The target was the CXXC motif containing zinc binding protein from Amniota.

Target sequence: MGKIALQLKATLENVTNLRPVGEDFRWYLKMKCGNCGEISEKWQYIRLMDSVALKGGRGSASMVQKCKLCARENSIDILSSTIKAYNAEDNEKFKTIVEFECRGLEPVDFQPQDWTDYDEKAQESVGIFEVTHQFVKC

Starting minibinder: MRRFLFRVGDQERVVEAEDEMPSIIYAEVDGRLRAAVLPNRTDGRFTSLPSFTADADAEISLEEID

Predicted starting complex, target first:
């Protein structure tokens, strides 16, 4: 059991204060079983709105999953108080944008993507580029 | 190709995604709040997806359509 931070690094063009919308925001992750090392083949997602009771009155988690290989029951929880926006002052630096409480499910990949748009009112391009991430034990 | 109806208040647009339902983020542009559909896939290509100016209380949704 332990906390893992997801850190984001991006180049911002005319945009700031990037943050997820709503408790139904999908955090797309690939997960590793901490017991046997099996890594999910497909992207999975977790959301703040999802809550699964843990056995023995130990609270809840965003997802509980039994490992297909070793049958270990694992869980991961989004720590909502740790969700932070990525701002212009963070530009081109890693910043923690969310932390997870991990009980056997370890996130190993995150699906960030570049995007761009044109803001007609400001008459300028806006965008998020060169998006990268890392996971850090904390 | 999957199709979704993206709504921000009275504004709407059909968006397409290849695999998973896209996520929605807030961003700030020139002091205005915008809601943007963020692609949930990386293949090394830029995706231009819509964003809309969002009032503080605007209802935001993304619902799959057939």

All structures and outcomes here were computed predictions, with no experimental confirmation.

## Candidate 1: Glu28 and Asn40

Binder Glu28, whose backbone paired with target Thr16, became Val. Binder Asn40, which touched target Tyr28 and Gln111, became Ser. According to the structural model, the pair sharply decreased binding. No reliable complex emerged, and neither substitution could be blamed individually.

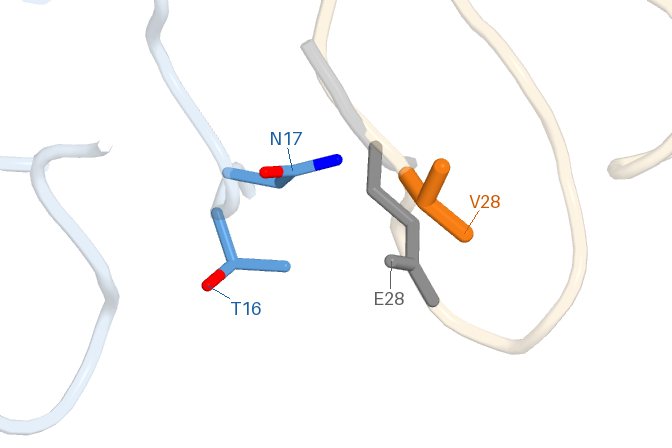
Glu28 to Val near target Thr16 and Asn17, with the old side chain gray, the new one orange and target residues blue. In every panel, a dashed line is a polar contact in that particular model; the discussion ignores those that don't recur across predictions.

## Candidate 2: Ile24

Ile24, on the binder's third strand, became Val. It had rested against target Val21, with a hydrogen bond between their backbones. The bottom line was greatly improved predicted binding, and this became the parent. The smaller Val kept the same contacts, leaving the gain unexplained.

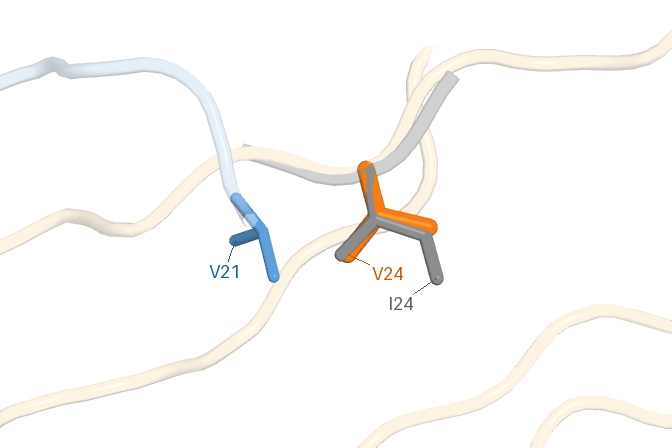
Ile24 to Val beside target Val21.

## Candidate 3: Met21

Binder loop residue Met21 lay against target Arg26 and made a backbone hydrogen bond to target Tyr28. Met21 to Glu was tried, and binding dropped steeply, per the model. Glu added a salt bridge to target Arg26, but binder Leu38 lost contact with target Trp115, a possible cost.

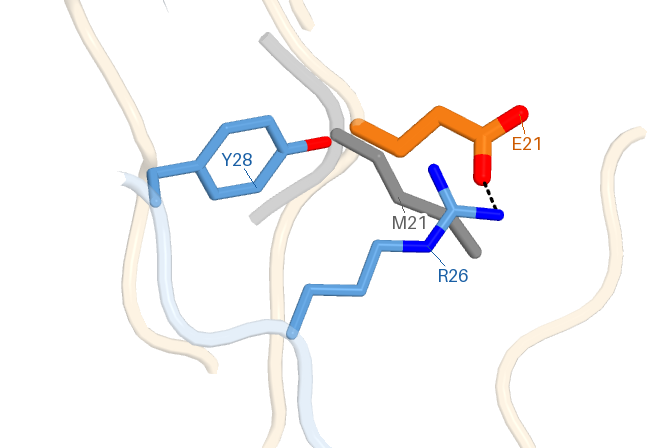
Met21 to Glu near target Arg26 and Tyr28.

## Candidate 4: Met21 and Tyr26

Met21 to Glu returned with Tyr26 to Ala, removing a ring that lay across target Arg19 and Val21. Predicted affinity was roughly maintained, and the parent stayed. Glu21 engaged target Arg26 and Tyr45, Ala26 kept its backbone bond to target Arg19, and binder Ala27 reached target Leu18. Trimming the ring apparently offset the cost of Glu21, perhaps by letting the strand settle.

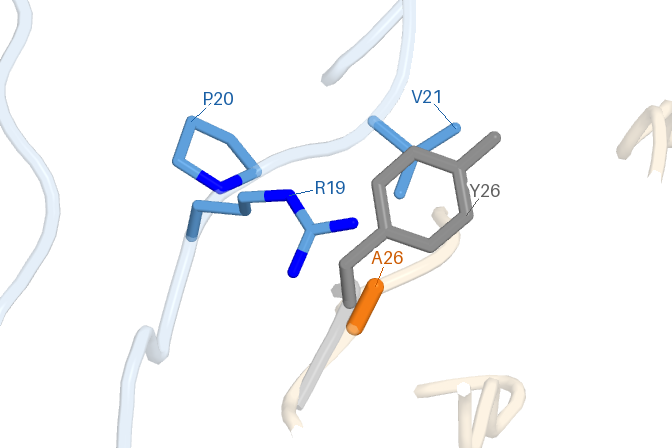
Tyr26 to Ala beside target Arg19, Pro20 and Val21.

## Candidate 5: Tyr26, Thr47 and Ser51

Tyr26 to Phe came with Thr47 to Asn and Ser51 to Tyr. Thr47 had no consistent partner, while Ser51 hydrogen-bonded to target Asp117. The structural model indicated a large decrease in binding and could not place the binder reliably. Replacing the small serine with a ring may have contributed.

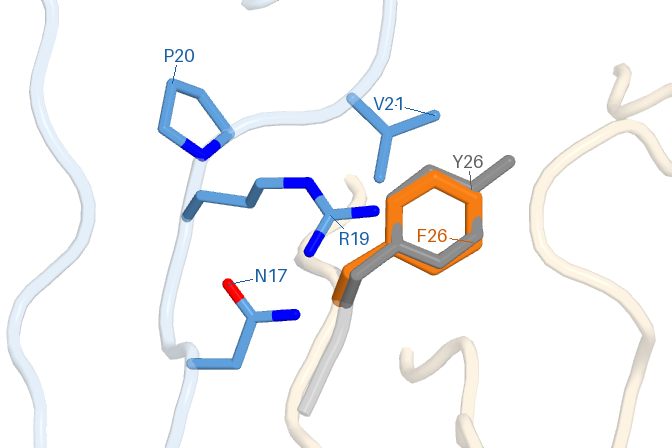
Tyr26 to Phe near target Arg19 and Val21.

## Candidate 6: Arg34

Arg34 to Phe replaced a fourth-strand residue that formed a salt bridge with target Asp119. The upshot was much poorer predicted binding. Phe met target Trp115, Asp117 and Val126, while binder Glu20 and Met21 lost target Tyr28. In this parent, the new packing seemingly could not repay the lost contacts.

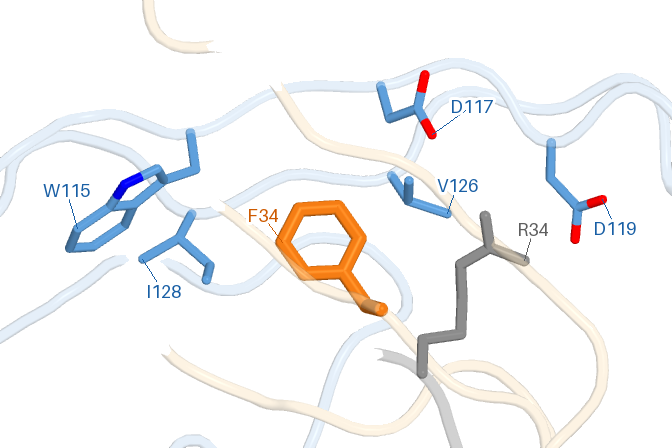
Arg34 to Phe among target Trp115, Asp117, Asp119 and Val126.

## Candidate 7: Met21 and Glu28

Met21 to Glu and Glu28 to Tyr were tried together, at positions touching target Arg26 and Thr16 respectively. Modelled binding fell heavily. There was no dependable structure to interpret, though Glu21 alone had already hurt this parent.

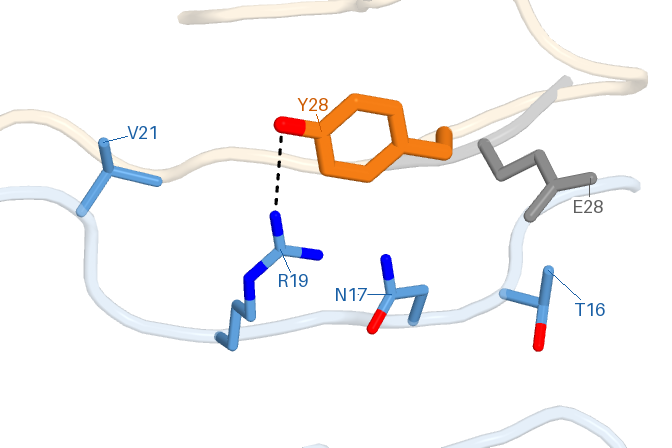
Glu28 to Tyr near target Thr16, Asn17 and Arg19.

## Candidate 8: Tyr26, Ala27 and Phe46

Next came Tyr26 to Ile, Ala27 to Gly and Phe46 to Tyr. The old residues had respectively covered target Arg19 and Val21, grazed target Leu18 and brushed target Asp114. Predicted affinity worsened greatly. Ile26 preserved its contacts and Tyr46 reached target Gln113 and Trp115, but flexible glycine may have loosened the strand.

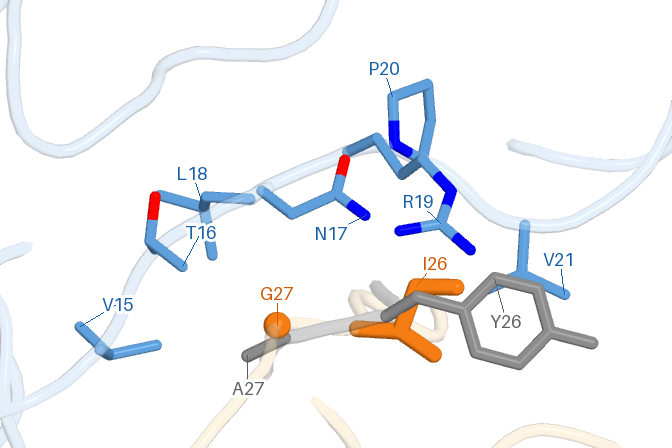
Tyr26 to Ile and Ala27 to Gly along target Val15 through Val21.

## Candidate 9: Arg34 and Asn40

Arg34 to Leu removed the bridge to target Asp119, and Asn40 to Glu altered a neighbor of target Tyr28. According to the model, binding decreased. Leu34 touched target Trp115 and Glu40 made a backbone hydrogen bond to target Tyr28. Binder Glu20 and Met21 again lost that tyrosine, suggesting a costly shift.

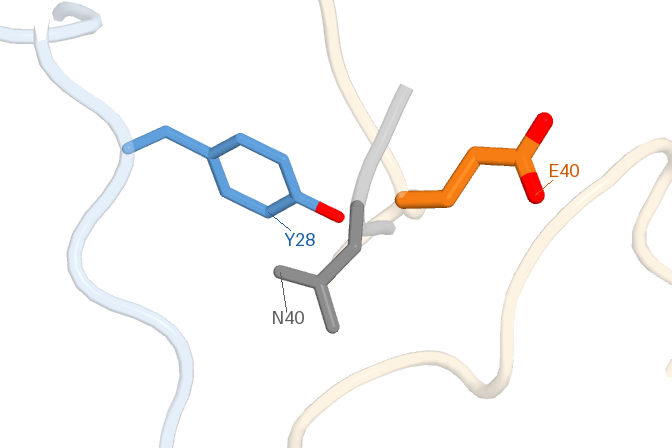
Asn40 to Glu beside target Tyr28, with the old binder overlaid on the new pose.

## Candidate 10: Thr42 and Ser48

Binder Thr42, resting on target Trp43, became Ile. Binder Ser48, skimming target Thr116 and Asp117, became Gln. The verdict was far poorer predicted binding. Ile42 left the tryptophan and Gln48 found no stable partner, so the larger side chains may have fitted this loop badly.

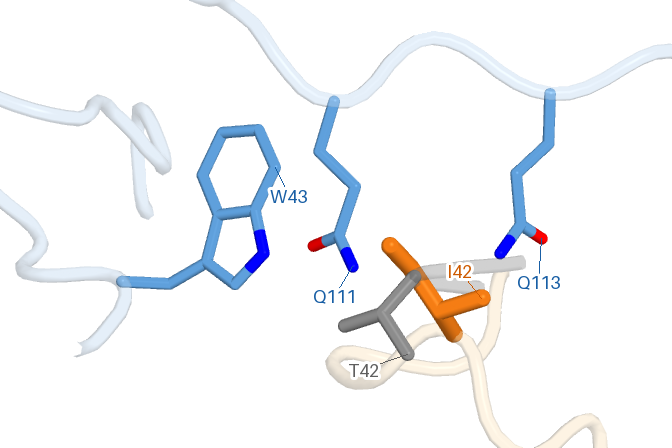
Thr42 to Ile near target Trp43, Gln111 and Gln113.

## Candidate 11: Phe46, Leu49 and Ser51

Binder Phe46 brushed target Asp114, Leu49 made a backbone bond to target Trp115, and Ser51 bonded to target Asp117. With Phe46 to Tyr, Leu49 to Lys and Ser51 to Lys, binding plunged, per the model. The binder's placement became uncertain, so adding positive charge near target aspartates was apparently not enough.

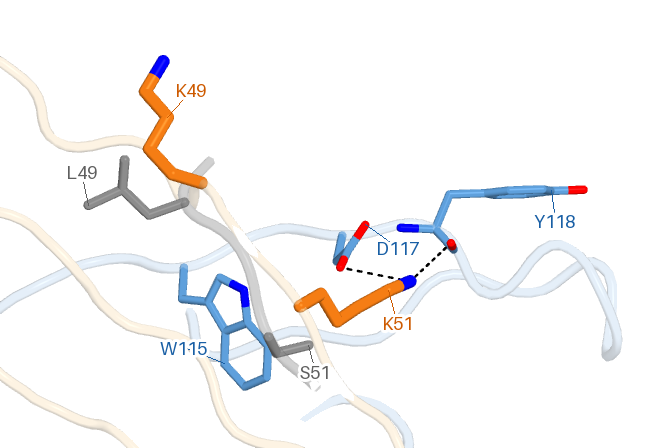
Ser51 to Lys and Leu49 to Lys near target Trp115, Asp117 and Tyr118.

## Candidate 12: Glu28 and Ser48

Glu28 to Phe changed the partner of target Thr16, and Ser48 to Val changed a glancing contact with target Thr116. Computed affinity worsened sharply. Both traded polar groups for hydrophobic ones, but without a credible complex the cause remained unclear.

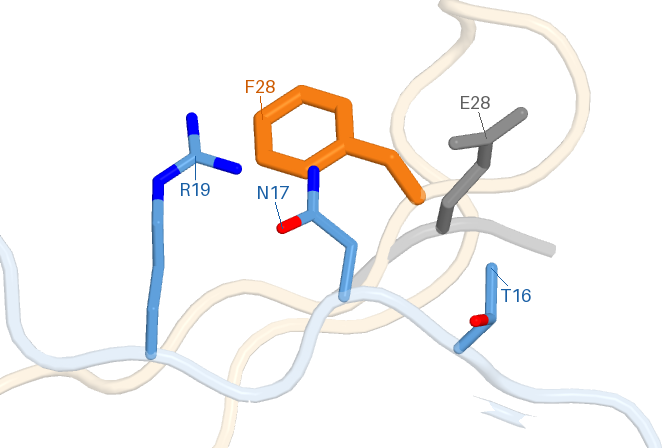
Glu28 to Phe near target Thr16, Asn17 and Arg19.

## Candidate 13: Glu28, Phe46 and Leu49

Glu28 to Leu, Phe46 to Leu and Leu49 to Asp altered neighbors of target Thr16, Asp114 and Trp115 respectively. The model predicted greatly decreased binding and settled on no clear arrangement. Asp49 may have been repelled by nearby target aspartates.

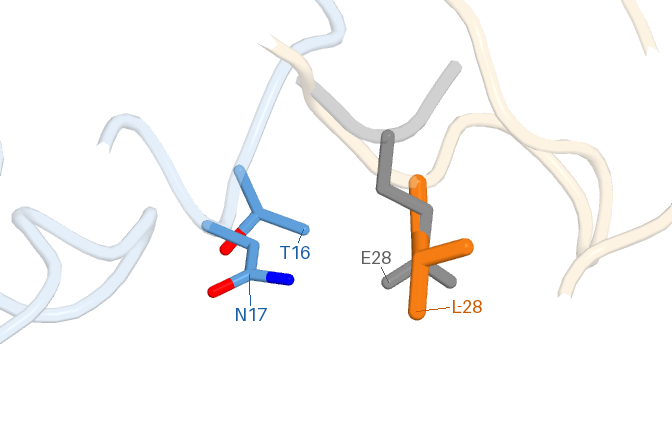
Glu28 to Leu beside target Thr16 and Asn17.

## Candidate 14: Glu20, Glu28 and Val29

Glu20 to Trp and Glu28 to Phe replaced residues touching target Tyr28 and Thr16, while Val29 to Phe replaced one against target Asp119 and Val126. The net result was much poorer predicted binding. No trustworthy complex formed, possibly because the rings crowded the interface.

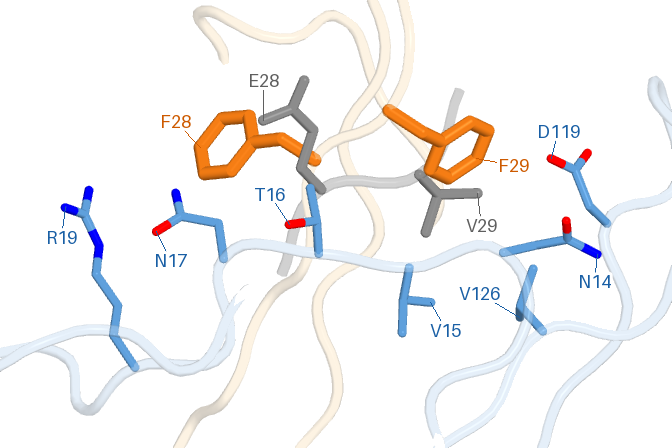
Val29 to Phe and Glu28 to Phe near target Thr16, Asp119 and Val126.

## Candidate 15: Tyr26 and Arg34

Tyr26 to Ala was tried with Arg34 to Phe, removing the ring over target Val21 and the bridge to target Asp119. Binding rose, per the model, making this the parent. Binder Phe34 and Ile25 both met target Trp115, and binder Ala27 again reached target Leu18. Since Phe34 alone had hurt, the small Ala26 probably allowed a fit in which hydrophobic packing paid off.

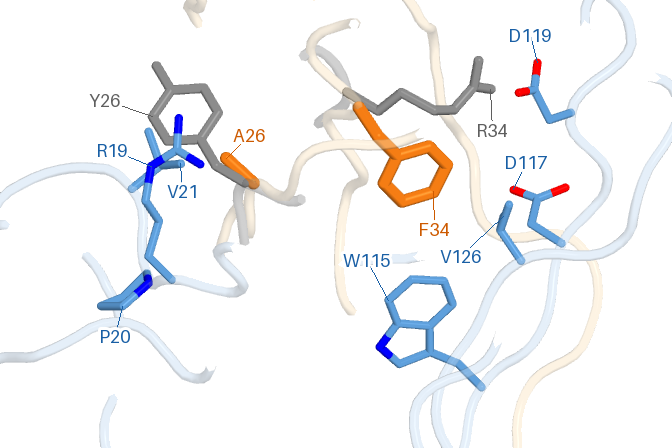
Tyr26 to Ala and Arg34 to Phe with target Arg19, Val21, Trp115 and Asp119.

## Candidate 16: Leu33 and Phe46

Binder Leu33, grazing target Arg19, became Val, and Phe46 became Asp. In this parent, Phe46 lay against target Gln113 and Trp115 and paired with the backbone of target Asp114 and Thr116. Predicted affinity worsened. Asp46 only brushed target Gln113, and binder Thr47 and Ser48 lost target Thr116. A negative charge near target Asp114 may have dislodged the loop.

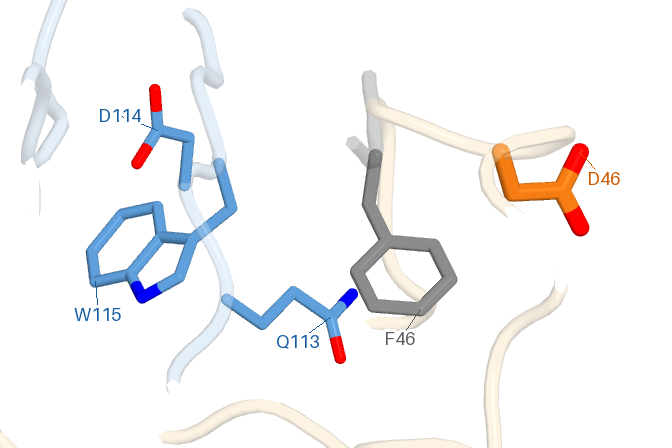
Phe46 to Asp beside target Gln113, Asp114 and Trp115.

## Candidate 17: Met21, Val24 and Leu38

Met21 to Glu and Leu38 to Tyr replaced residues in faint contact with target Arg26 and Phe25 respectively. Val24 to Ile restored the original neighbor of target Val21. According to the structural model, binding increased, and all three were kept.

Glu21 formed a salt bridge with target Arg26 and a hydrogen bond with target Tyr45, while Ile24 retained its contacts. Tyr38 lay against target Pro112 and Trp115 and bonded to the backbone of target Gln113. Its ring and hydroxyl plausibly suited that mixed surface, though no substitution could take sole credit.

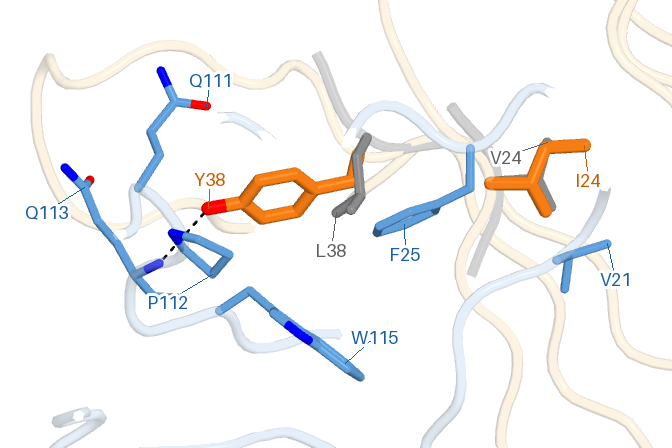
Val24 to Ile and Leu38 to Tyr with target Val21, Pro112, Gln113 and Trp115.

## What the predictions favored

Candidate 17 was the best design, with far better predicted binding than the start. It carried Met21 to Glu, Tyr26 to Ala, Arg34 to Phe and Leu38 to Tyr.

Final sequence: MRRFLFRVGDQERVVEAEDEEPSIIAAEVDGRLFAAVYPNRTDGRFTSLPSFTADADAEISLEEID

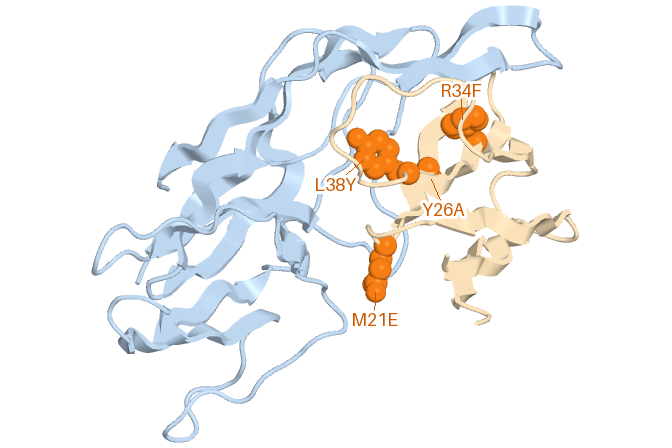
The final complex, with the target pale blue, the binder pale orange and side chains that differ from the start as orange spheres.

The predictions favored a binder strand pairing with the backbone of target Val21, Arg19 and Thr16, using Val or Ile at 24, small Ala at 26 and Glu at 28. Around target Trp115, they favored hydrophobic and aromatic binder residues: Ile25, Phe34, Tyr38 and Leu49. Polar links completed the interface, from Glu21 to target Arg26, Arg32 to target Asp119 and Ser51 to target Asp117.

Context mattered: Glu21 and Phe34 each hurt alone and appeared in improved designs only alongside Ala26. The predictions disfavored candidates with hydrophobic or aromatic residues at binder position 28, Gly at 27, charges at 46 or 49, or bulk at 51, although each of these was tested only alongside other substitutions.